# A nanobody against the strands of Prp

The surface this nanobody covers on Prp, a ribosomal processing cysteine protease from the Terrabacteria group, consists mainly of β-strands and an adjoining loop, where exposed hydrophobic side chains lie among polar and charged ones. All structures and binding effects described here are computed, not measured.

The target sequence: MTKAVFRKKEGLYINFEVNGHASYADSGNDIVCAGISTAVIMSINLLDKLIPDLFEVIQDDAVGYICLKNIEYSKMSTYDISIVTKIIDNLIETLESIQANYQNHLKVKIEN

The starting nanobody: QVQLQESGGGLVQPGGSLRLSCAASGSISSFVRLGWYRQDPGKGRELVALILGDDYIYYAGSVKGRFTISRDNAKNTVYLEMSSLKPEDTAVYYCNAARLVNRRPEQDFWGQGTQVTVSS

Predicted complex (target, then binder):
Amino acid sequence: MTKAVFRKKEGLYINFEVNGHASYADSGNDIVCAGISTAVIMSINLLDKLIPDLFEVIQDDAVGYICLKNIEYSKMSTYDISIVTKIIDNLIETLESIQANYQNHLKVKIEN
Amino acid sequence: QVQLQESGGGLVQPGGSLRLSCAASGSISSFVRLGWYRQDPGKGRELVALILGDDYIYYAGSVKGRFTISRDNAKNTVYLEMSSLKPEDTAVYYCNAARLVNRRPEQDFWGQGTQVTVSS
Repeated sequence: MTKAVFRKKEGLYINFEVNGHASYADSGNDIVCAGISTAVIMSINLLDKLIPDLFEVIQDDAVGYICLKNIEYSKMSTYDISIVTKIIDNLIETLESIQANYQNHLKVKIEN
Repeated sequence: QVQLQESGGGLVQPGGSLRLSCAASGSISSFVRLGWYRQDPGKGRELVALILGDDYIYYAGSVKGRFTISRDNAKNTVYLEMSSLKPEDTAVYYCNAARLVNRRPEQDFWGQGTQVTVSS
């Protein structure tokens, strides 16, 4: 079971954490974990291109853990903030689509 | 430079308990990874337990339910409470800590290790 938690405060994403997505999980789960990992890594790479050095990533592939936190919104233009929101919204929507098709493999939660 | 010093190892009988401590020479509240690894002679280091981020905890399958990792930021100390010890838990146990340097790459620190021997 992979868990993805997104935290929001006053309409802005504060952080997100995805755990339990080890790349060599049990037989039959590899495709779902690969899809989750790809979606998360792609989204982080897009954020790196848009707002380099304005957030932190904690990653441990051996235990299947990724956390993005400490987004420095005070250093962003209104345009950058709007695009960051769209990237994270798109990640959530992608993960929710995976969850809908693989309910025993992924749980997505948004907390305020 | 942060230094890590392990203590609490020793000889214990099967089924026994030990508490390992890892004292840091500086604040551990800034570390994004705190953990314990172990190594048998002639083998690589094996992950035992981790604290990642604020409070995500991971245990290796071989120790889950028997070992507990924790930290005390006020004492700058990481603990590994080991119970129901088995001969296969015999190893040198290493404390590991990491923090961000320019977001990436992480800066790793390792202790000197403490021997745990489980034998009748």

Residues are numbered sequentially along each chain, not by an antibody scheme. In the binder's CDR1 loop, Val32 rests on target Ile58 and Arg33 forms a salt bridge with target Asp60. In CDR2, Leu50 and Tyr58 lie against target Val63, Leu52 against target Asp60 and Tyr65, and Tyr56 against target Asn19 and Tyr65, while Asp54 pairs with target Lys69. Each mutant is made from, and compared with, the best design so far, called the baseline.

## The strand face around target Tyr65

How do R33K, G53N and Q107E rate as a modification to binding? Beneficial, the prediction says. Binder Gly53 only grazes target Ile58 and Tyr65, whereas Asn53 packs against both and hydrogen-bonds to target Tyr65 and Lys69. Binder Lys33 keeps the salt bridge to target Asp60, and position 107 in CDR3 has no lasting contact either way. A small amide that adds both packing and hydrogen bonds is the likeliest source of the gain, though no swap is tested alone. All three enter the baseline.

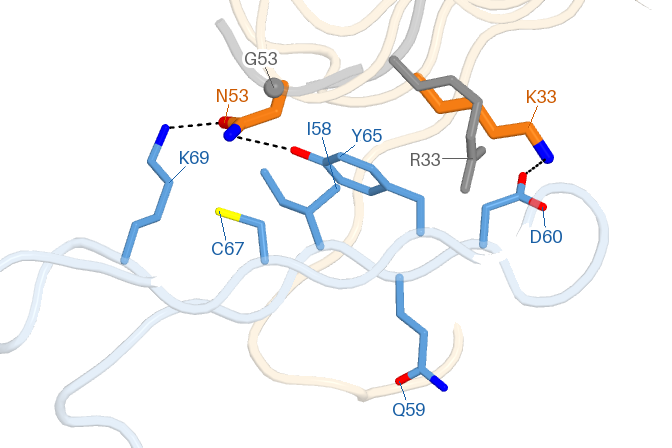
G53N and R33K, with old side chains in gray, new ones in orange, and target residues including Ile58, Asp60, Tyr65 and Lys69 in blue. The close-ups each come from a single predicted structure, whose polar contacts are dashed; the description keeps to bonds found in a majority of the models.

What do Y56W and D108E do to the strength of the complex? They are predicted to strengthen it. Binder Trp56 keeps the tyrosine's contacts with target Asn19 and Tyr65, and its larger ring also reaches Val63. Binder position 108 stays clear of the target, but elsewhere in CDR3, Arg103 gains packing against target Gln59. Either new contact might contribute, and both swaps carry forward.

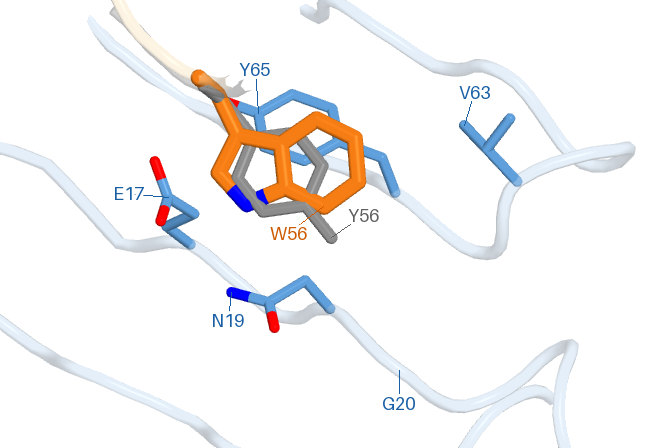
Y56W beside target Asn19, Val63 and Tyr65.

## Target Val63 and the neighbouring strands

Is complex formation favoured or disfavoured by Y58N and R103K? Strongly disfavoured, as modelled. Binder Asn58 hardly reaches target Val63, which the tyrosine ring covers. In the baseline, binder Arg103 hydrogen-bonds to target Asn45, forms a salt bridge with Asp48 and lies along Val57 and Gln59. Lysine has the same charge, yet keeps only a glancing contact with Val57. Two patches lose contacts with nothing to replace them, which probably explains the drop. The baseline stands.

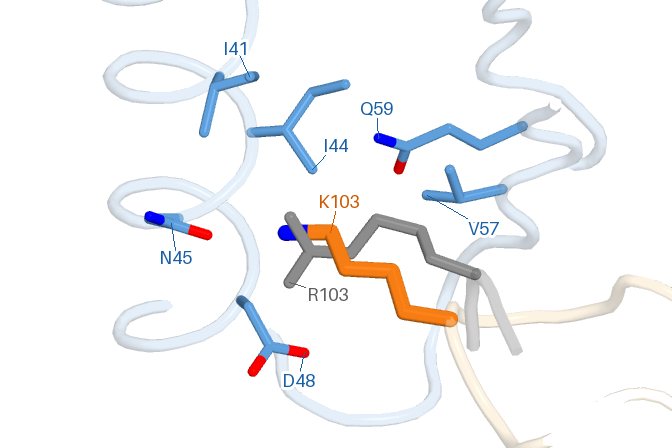
R103K with target Asn45, Asp48, Val57 and Gln59.

How do V32Y, N53G and Y58P rate for binding? Very harmful, by prediction. The mutant cannot be placed reliably on the target, so its contacts are unknown. The swaps put a bulky ring where binder Val32 meets target Ile58, remove the side chain that bonds to target Tyr65 and Lys69, and replace the ring on target Val63 with a backbone-constraining proline. Any of these could matter, and none is kept.

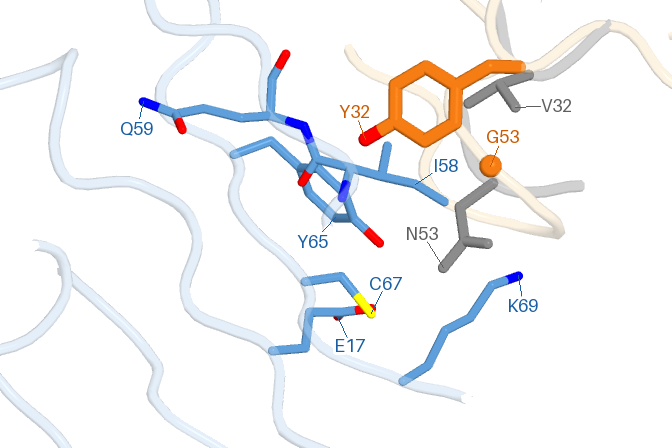
N53G and V32Y, laid onto the baseline's pose, near target Ile58, Tyr65 and Lys69.

What happens to the strength of the complex with W56Y, Y58K and N102M? It is predicted to fall sharply. Binder Met102 gains a backbone hydrogen bond with target Val57, which Asn102 only brushes. However, binder Tyr56 lacks the tryptophan's contact with target Val63, Lys58 scarcely meets that valine, and Arg103 loses its packing on target Gln59. Uncovering Val63 from two positions at once is a plausible cost. The baseline is unchanged.

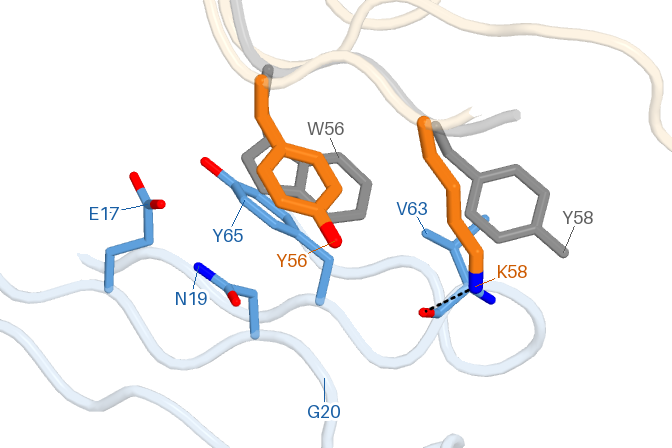
W56Y and Y58K with target Asn19, Val63 and Tyr65.

Do L50F, N53V and L100I favour or disfavour the complex? They are computed to disfavour it heavily, and no dependable bound structure emerges. Valine cannot make the side-chain hydrogen bonds of binder Asn53, and phenylalanine may be too large where binder Leu50 meets target Val63. Leu100, in CDR3, only skims target Ile58 and Gln59 in the baseline. The effects cannot be separated, and the mutant is dropped.

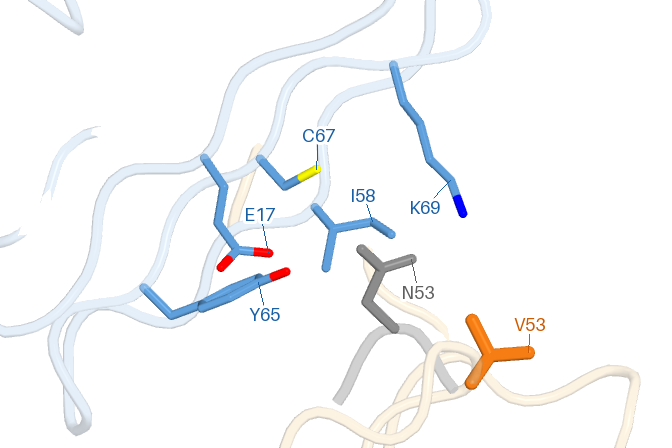
N53V, laid onto the baseline's pose, among target Ile58, Tyr65 and Lys69.

## CDR3 and the backbone of target Val57

How should L50V with R103G be rated? As beneficial to predicted binding. The shorter binder Val50 nearly loses touch with target Val63, and Gly103 gives up all the arginine's side-chain contacts, but CDR3 now engages differently. Its Gly103 makes a backbone-to-backbone hydrogen bond with target Val57, its Arg104 takes over the salt bridge to target Asp48 and packs against Val57, and its Leu100 settles on target Glu56. Glycine may let the loop lie closer to the strand while a neighbour supplies the charge, a compensation not seen with Lys103. This mutant becomes the baseline.

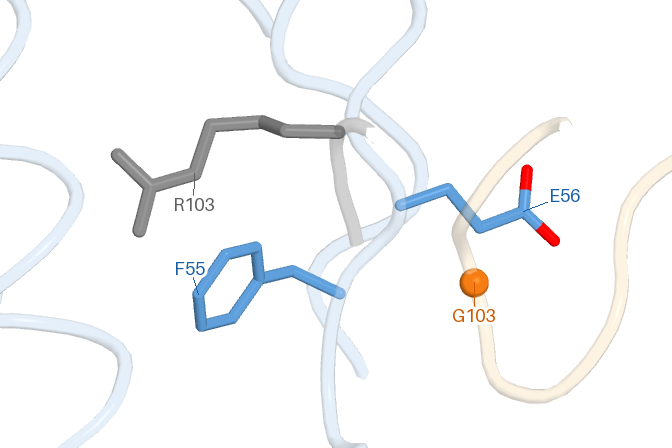
R103G near target Phe55 and Glu56, with the old binder laid onto the new pose.

What do G103A and P105M do to the strength of the complex? Nothing notable is predicted. Binder Ala103 keeps the backbone bond to target Val57, so that bond does not require glycine. Binder Met105 loses the proline's faint contacts with target Val57 and Gln59. Binder Lys33 trades its salt bridge with target Asp60 for a hydrogen bond to the Gln59 backbone, and binder Arg104 adds one to target Asn45. The changes appear to balance, and the baseline stays.

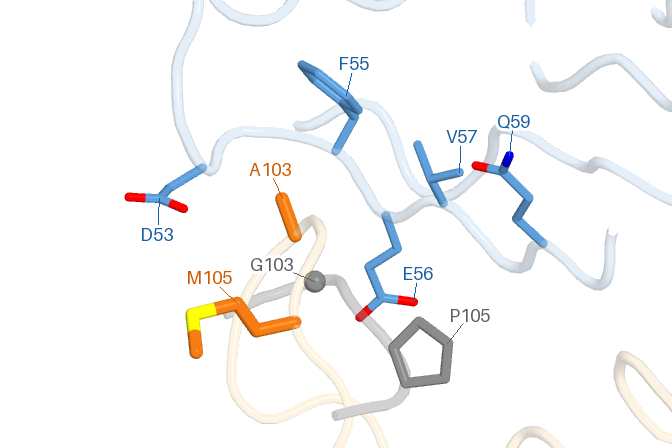
G103A and P105M alongside target Phe55, Glu56, Val57 and Gln59.

## CDR1 on target Ile58, CDR2 on target Val63

Is association with the target favoured or disfavoured by V32Q and Y58D? Greatly disfavoured in the prediction, which finds no trustworthy arrangement of the two chains. In the baseline, binder Val32 and Tyr58 cover target Ile58 and Val63. A polar amide and a carboxylate are presumably poor partners for these hydrocarbon side chains, because burying them means giving up water. Neither swap is kept.

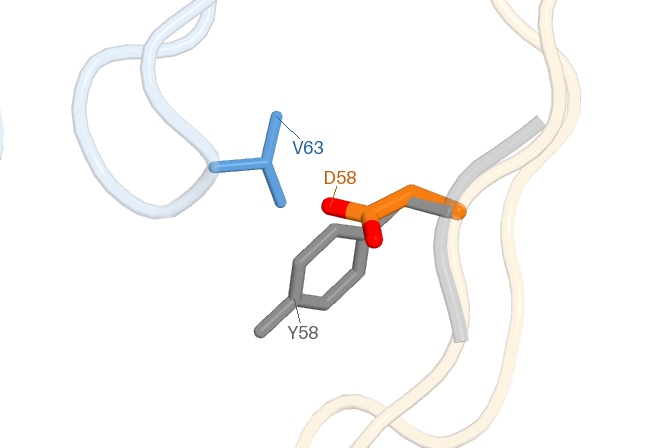
Y58D, laid onto the baseline's pose, opposite target Val63.

How do V32L, K33R and Y58F rate as a change to binding? They are expected to be very harmful, and the binder's position becomes uncertain. The old contacts do not explain this well: each swap preserves chemical character, and binder Arg33 pairs with target Asp60 in the starting design. The shape of binder Val32 or the hydroxyl of Tyr58 may matter more than simple packing suggests. The baseline holds.

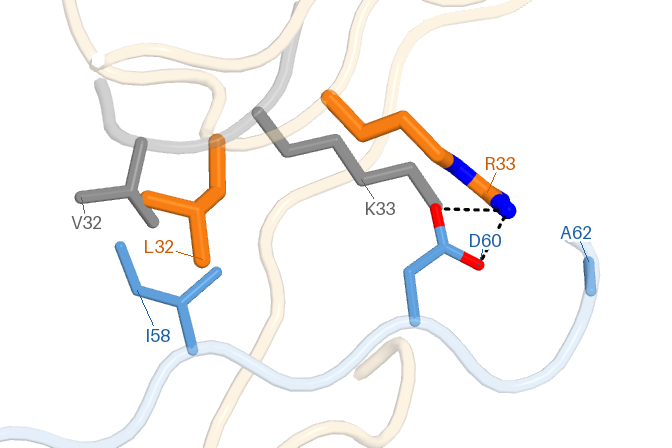
K33R and V32L with target Ile58, Asp60 and Ala62.

## CDR3 between strand and helix, with CDR2 alongside

What effect do G103A and R104K have on the strength of the complex? They weaken it greatly, as computed. The binder shifts, and its Ala103 lacks the backbone bond to target Val57, merely brushing Gln59. Binder Lys104 keeps neither the arginine's salt bridge to Asp48 on the target helix nor its packing on Val57, and binder Leu100 leaves target Glu56. Since G103A is tolerated alongside P105M, suspicion falls on R104K: arginine's longer reach and broad charged group may anchor the loop. Both swaps are discarded.

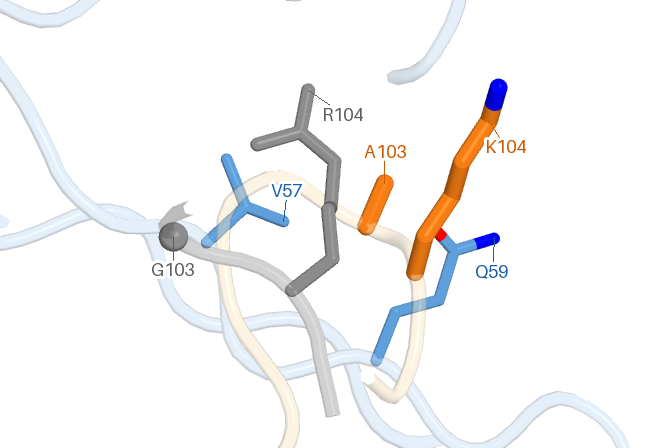
R104K and G103A near target Val57 and Gln59, with the old binder laid onto the new pose.

Do Y58F and L100F favour or disfavour complex formation? They are predicted to disfavour it strongly, with no reliable docking to inspect. Binder position 58, over target Val63, loses its hydroxyl, and a rigid ring replaces the leucine that rests on target Glu56. Both mutants containing Y58F fare badly, which casts doubt on that swap without isolating it. The baseline remains.

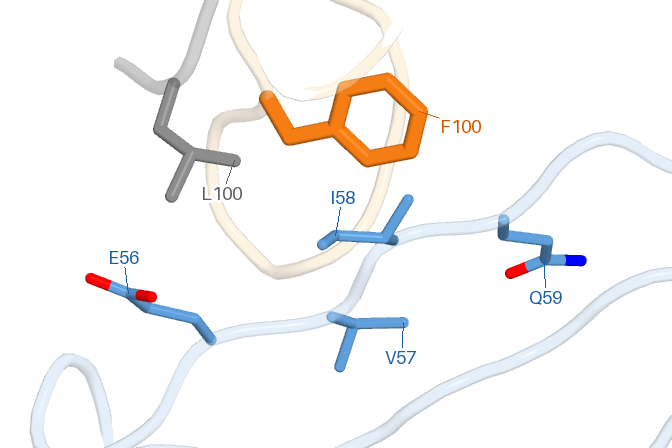
L100F, laid onto the baseline's pose, beside target Glu56, Val57, Ile58 and Gln59.

What rating do N53D, L100V and R104S earn? Very harmful to modelled binding. The bound geometry is unresolved, so only the old contacts offer clues. Binder Asp53 would put a charge against target Ile58 and Tyr65, Val100 shortens the side chain on target Glu56, and Ser104 cannot form a salt bridge with target Asp48. None carries forward.

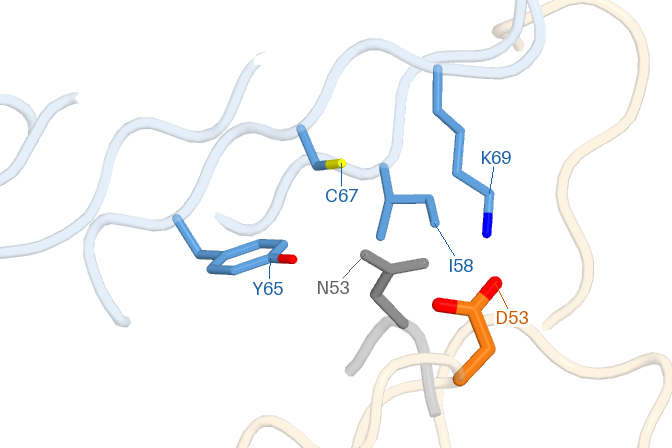
N53D, laid onto the baseline's pose, with target Ile58, Tyr65 and Lys69.

What do L52G and G103S do to the complex? They lower its predicted strength by a wide margin, and no convincing placement is found. Glycine removes the side chain with which binder Leu52 leans on target Tyr65, and may loosen CDR2. Serine at binder position 103 could in principle keep the backbone bond to target Val57, as alanine can, so its share is unclear. The baseline is retained.

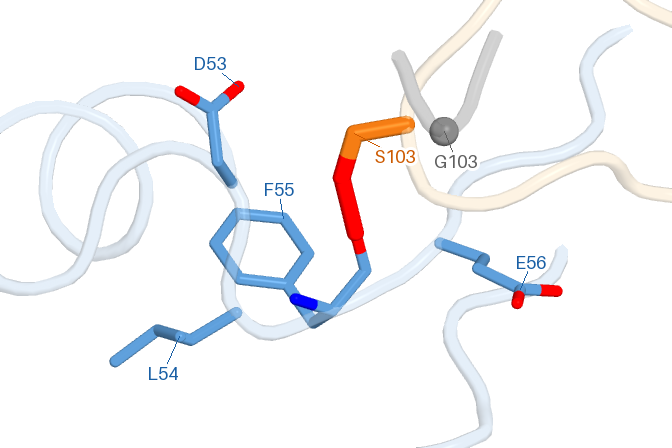
G103S near target Asp53, Leu54, Phe55 and Glu56.

## The CDR2 and CDR3 rims

Is complex formation favoured or disfavoured by D54E, W56Y and P105E? Favoured, according to the prediction. Binder Asp54 has no stable contact in this baseline, and neither does Glu54 in the mutant. Binder Tyr56 keeps target Asn19 and Tyr65 but releases Val63, and binder Glu105 loses the proline's light contacts. The gains appear at unchanged binder residues: Leu52 packs against target Val63, Lys33 hydrogen-bonds to the backbone of target Gln59, and Arg104 hydrogen-bonds to target Asn45. The benefit therefore seems indirect. Unlike the earlier W56Y mutant, this one also keeps binder Tyr58 on target Val63. All three swaps join the baseline.

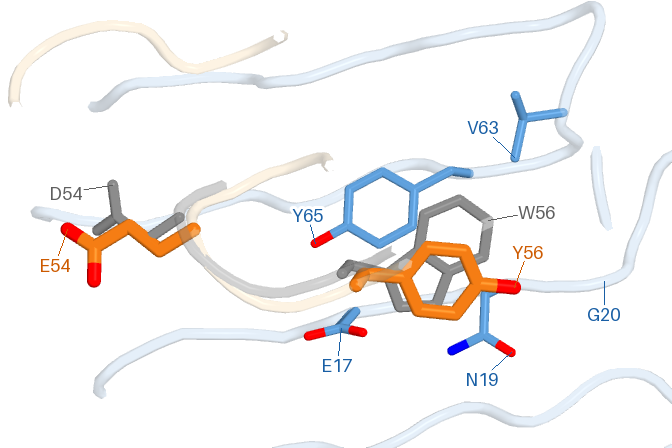
W56Y and D54E with target Glu17, Asn19, Val63 and Tyr65.

How do N53W, Y56Q and R104S rate as a modification? Severely harmful to expected binding, with no credible complex from which to read contacts. Tryptophan may crowd the spot where binder Asn53 bonds to target Tyr65 and Lys69. Glutamine removes a ring from target Asn19 and Tyr65, and serine is probably too short to reach target Asn45 and Asp48. The mutant is set aside.

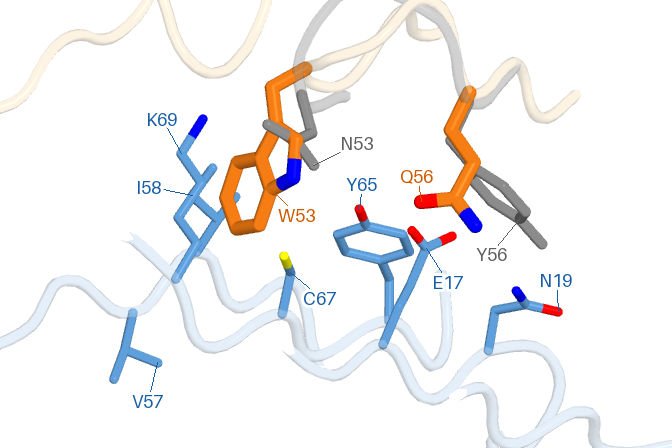
N53W and Y56Q, laid onto the baseline's pose, near target Asn19, Ile58, Tyr65 and Lys69.

What do L52F and G103Y do to the strength of the complex? They are predicted to weaken it greatly. Binder Phe52 keeps the leucine's partners, target Asp60, Val63 and Tyr65. Binder Tyr103 retains the backbone bond to target Val57, packs against target Asp53, Phe55, Glu56 and Glu72, and hydrogen-bonds to Glu72. Yet binder Asn53 loses its packing on target Ile58 and Tyr65, binder Lys33 loses its bond to target Gln59, and binder Asp55 comes close to the like-charged target Glu17. The extra bulk seems to buy new contacts at the expense of more useful ones. Neither swap is adopted.

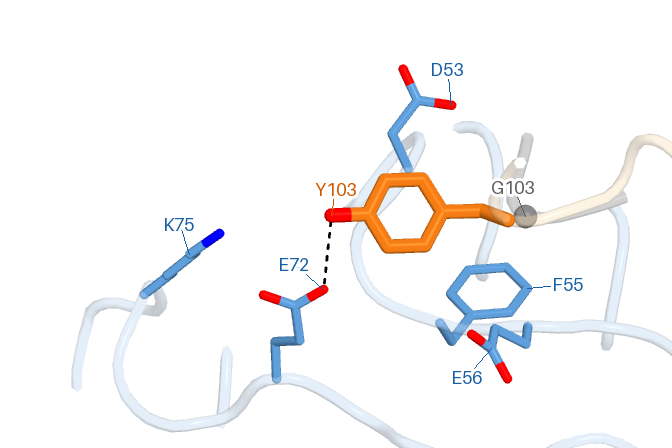
G103Y with target Asp53, Phe55, Glu56 and Glu72.

## The whole interface

The best design overall is the baseline produced by D54E, W56Y and P105E. It differs from the start by R33K, L50V, G53N, D54E, R103G, P105E, Q107E and D108E, with position 56 back at tyrosine. Its predicted binding is far better than the starting nanobody's, and its interface is modelled with confidence.

Its sequence: QVQLQESGGGLVQPGGSLRLSCAASGSISSFVKLGWYRQDPGKGRELVAVILNEDYIYYAGSVKGRFTISRDNAKNTVYLEMSSLKPEDTAVYYCNAARLVNGREEEEFWGQGTQVTVSS

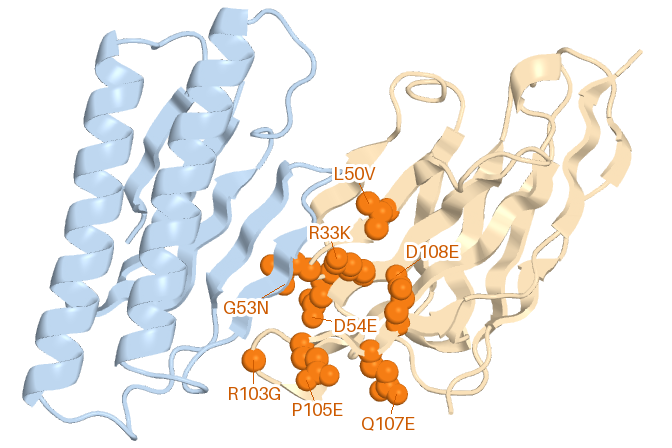
The whole final complex, with the target in pale blue, the binder in pale orange and the side chains that differ from the start as orange spheres.

On the strand face, the predictions favour a binder with compact hydrophobic side chains: Val32 on target Ile58, and Leu52 on target Asp60, Val63 and Tyr65. They favour an aromatic ring at binder position 56, over target Asn19 and Tyr65, and tyrosine at binder position 58, over target Val63. Every mutant that replaces Tyr58 fares far worse, although each also carries other swaps.

The preferred polar anchors on the binder are a positive side chain at 33 for target Asp60, the small neutral amide of Asn53 for target Tyr65 and Lys69, and a CDR3 arginine for target Asn45 and Asp48. In the best design that arginine is Arg104, beside a small Gly103 whose backbone pairs with target Val57, while binder Leu100 covers target Glu56.

The predictions argue against combinations that add bulk at binder positions 32, 52 or 53, put non-aromatic polar groups at 58, or leave target Asp48 without an arginine partner. They also suggest judging each swap by the whole interface, since a mutant can gain contacts at the changed position and lose better ones elsewhere.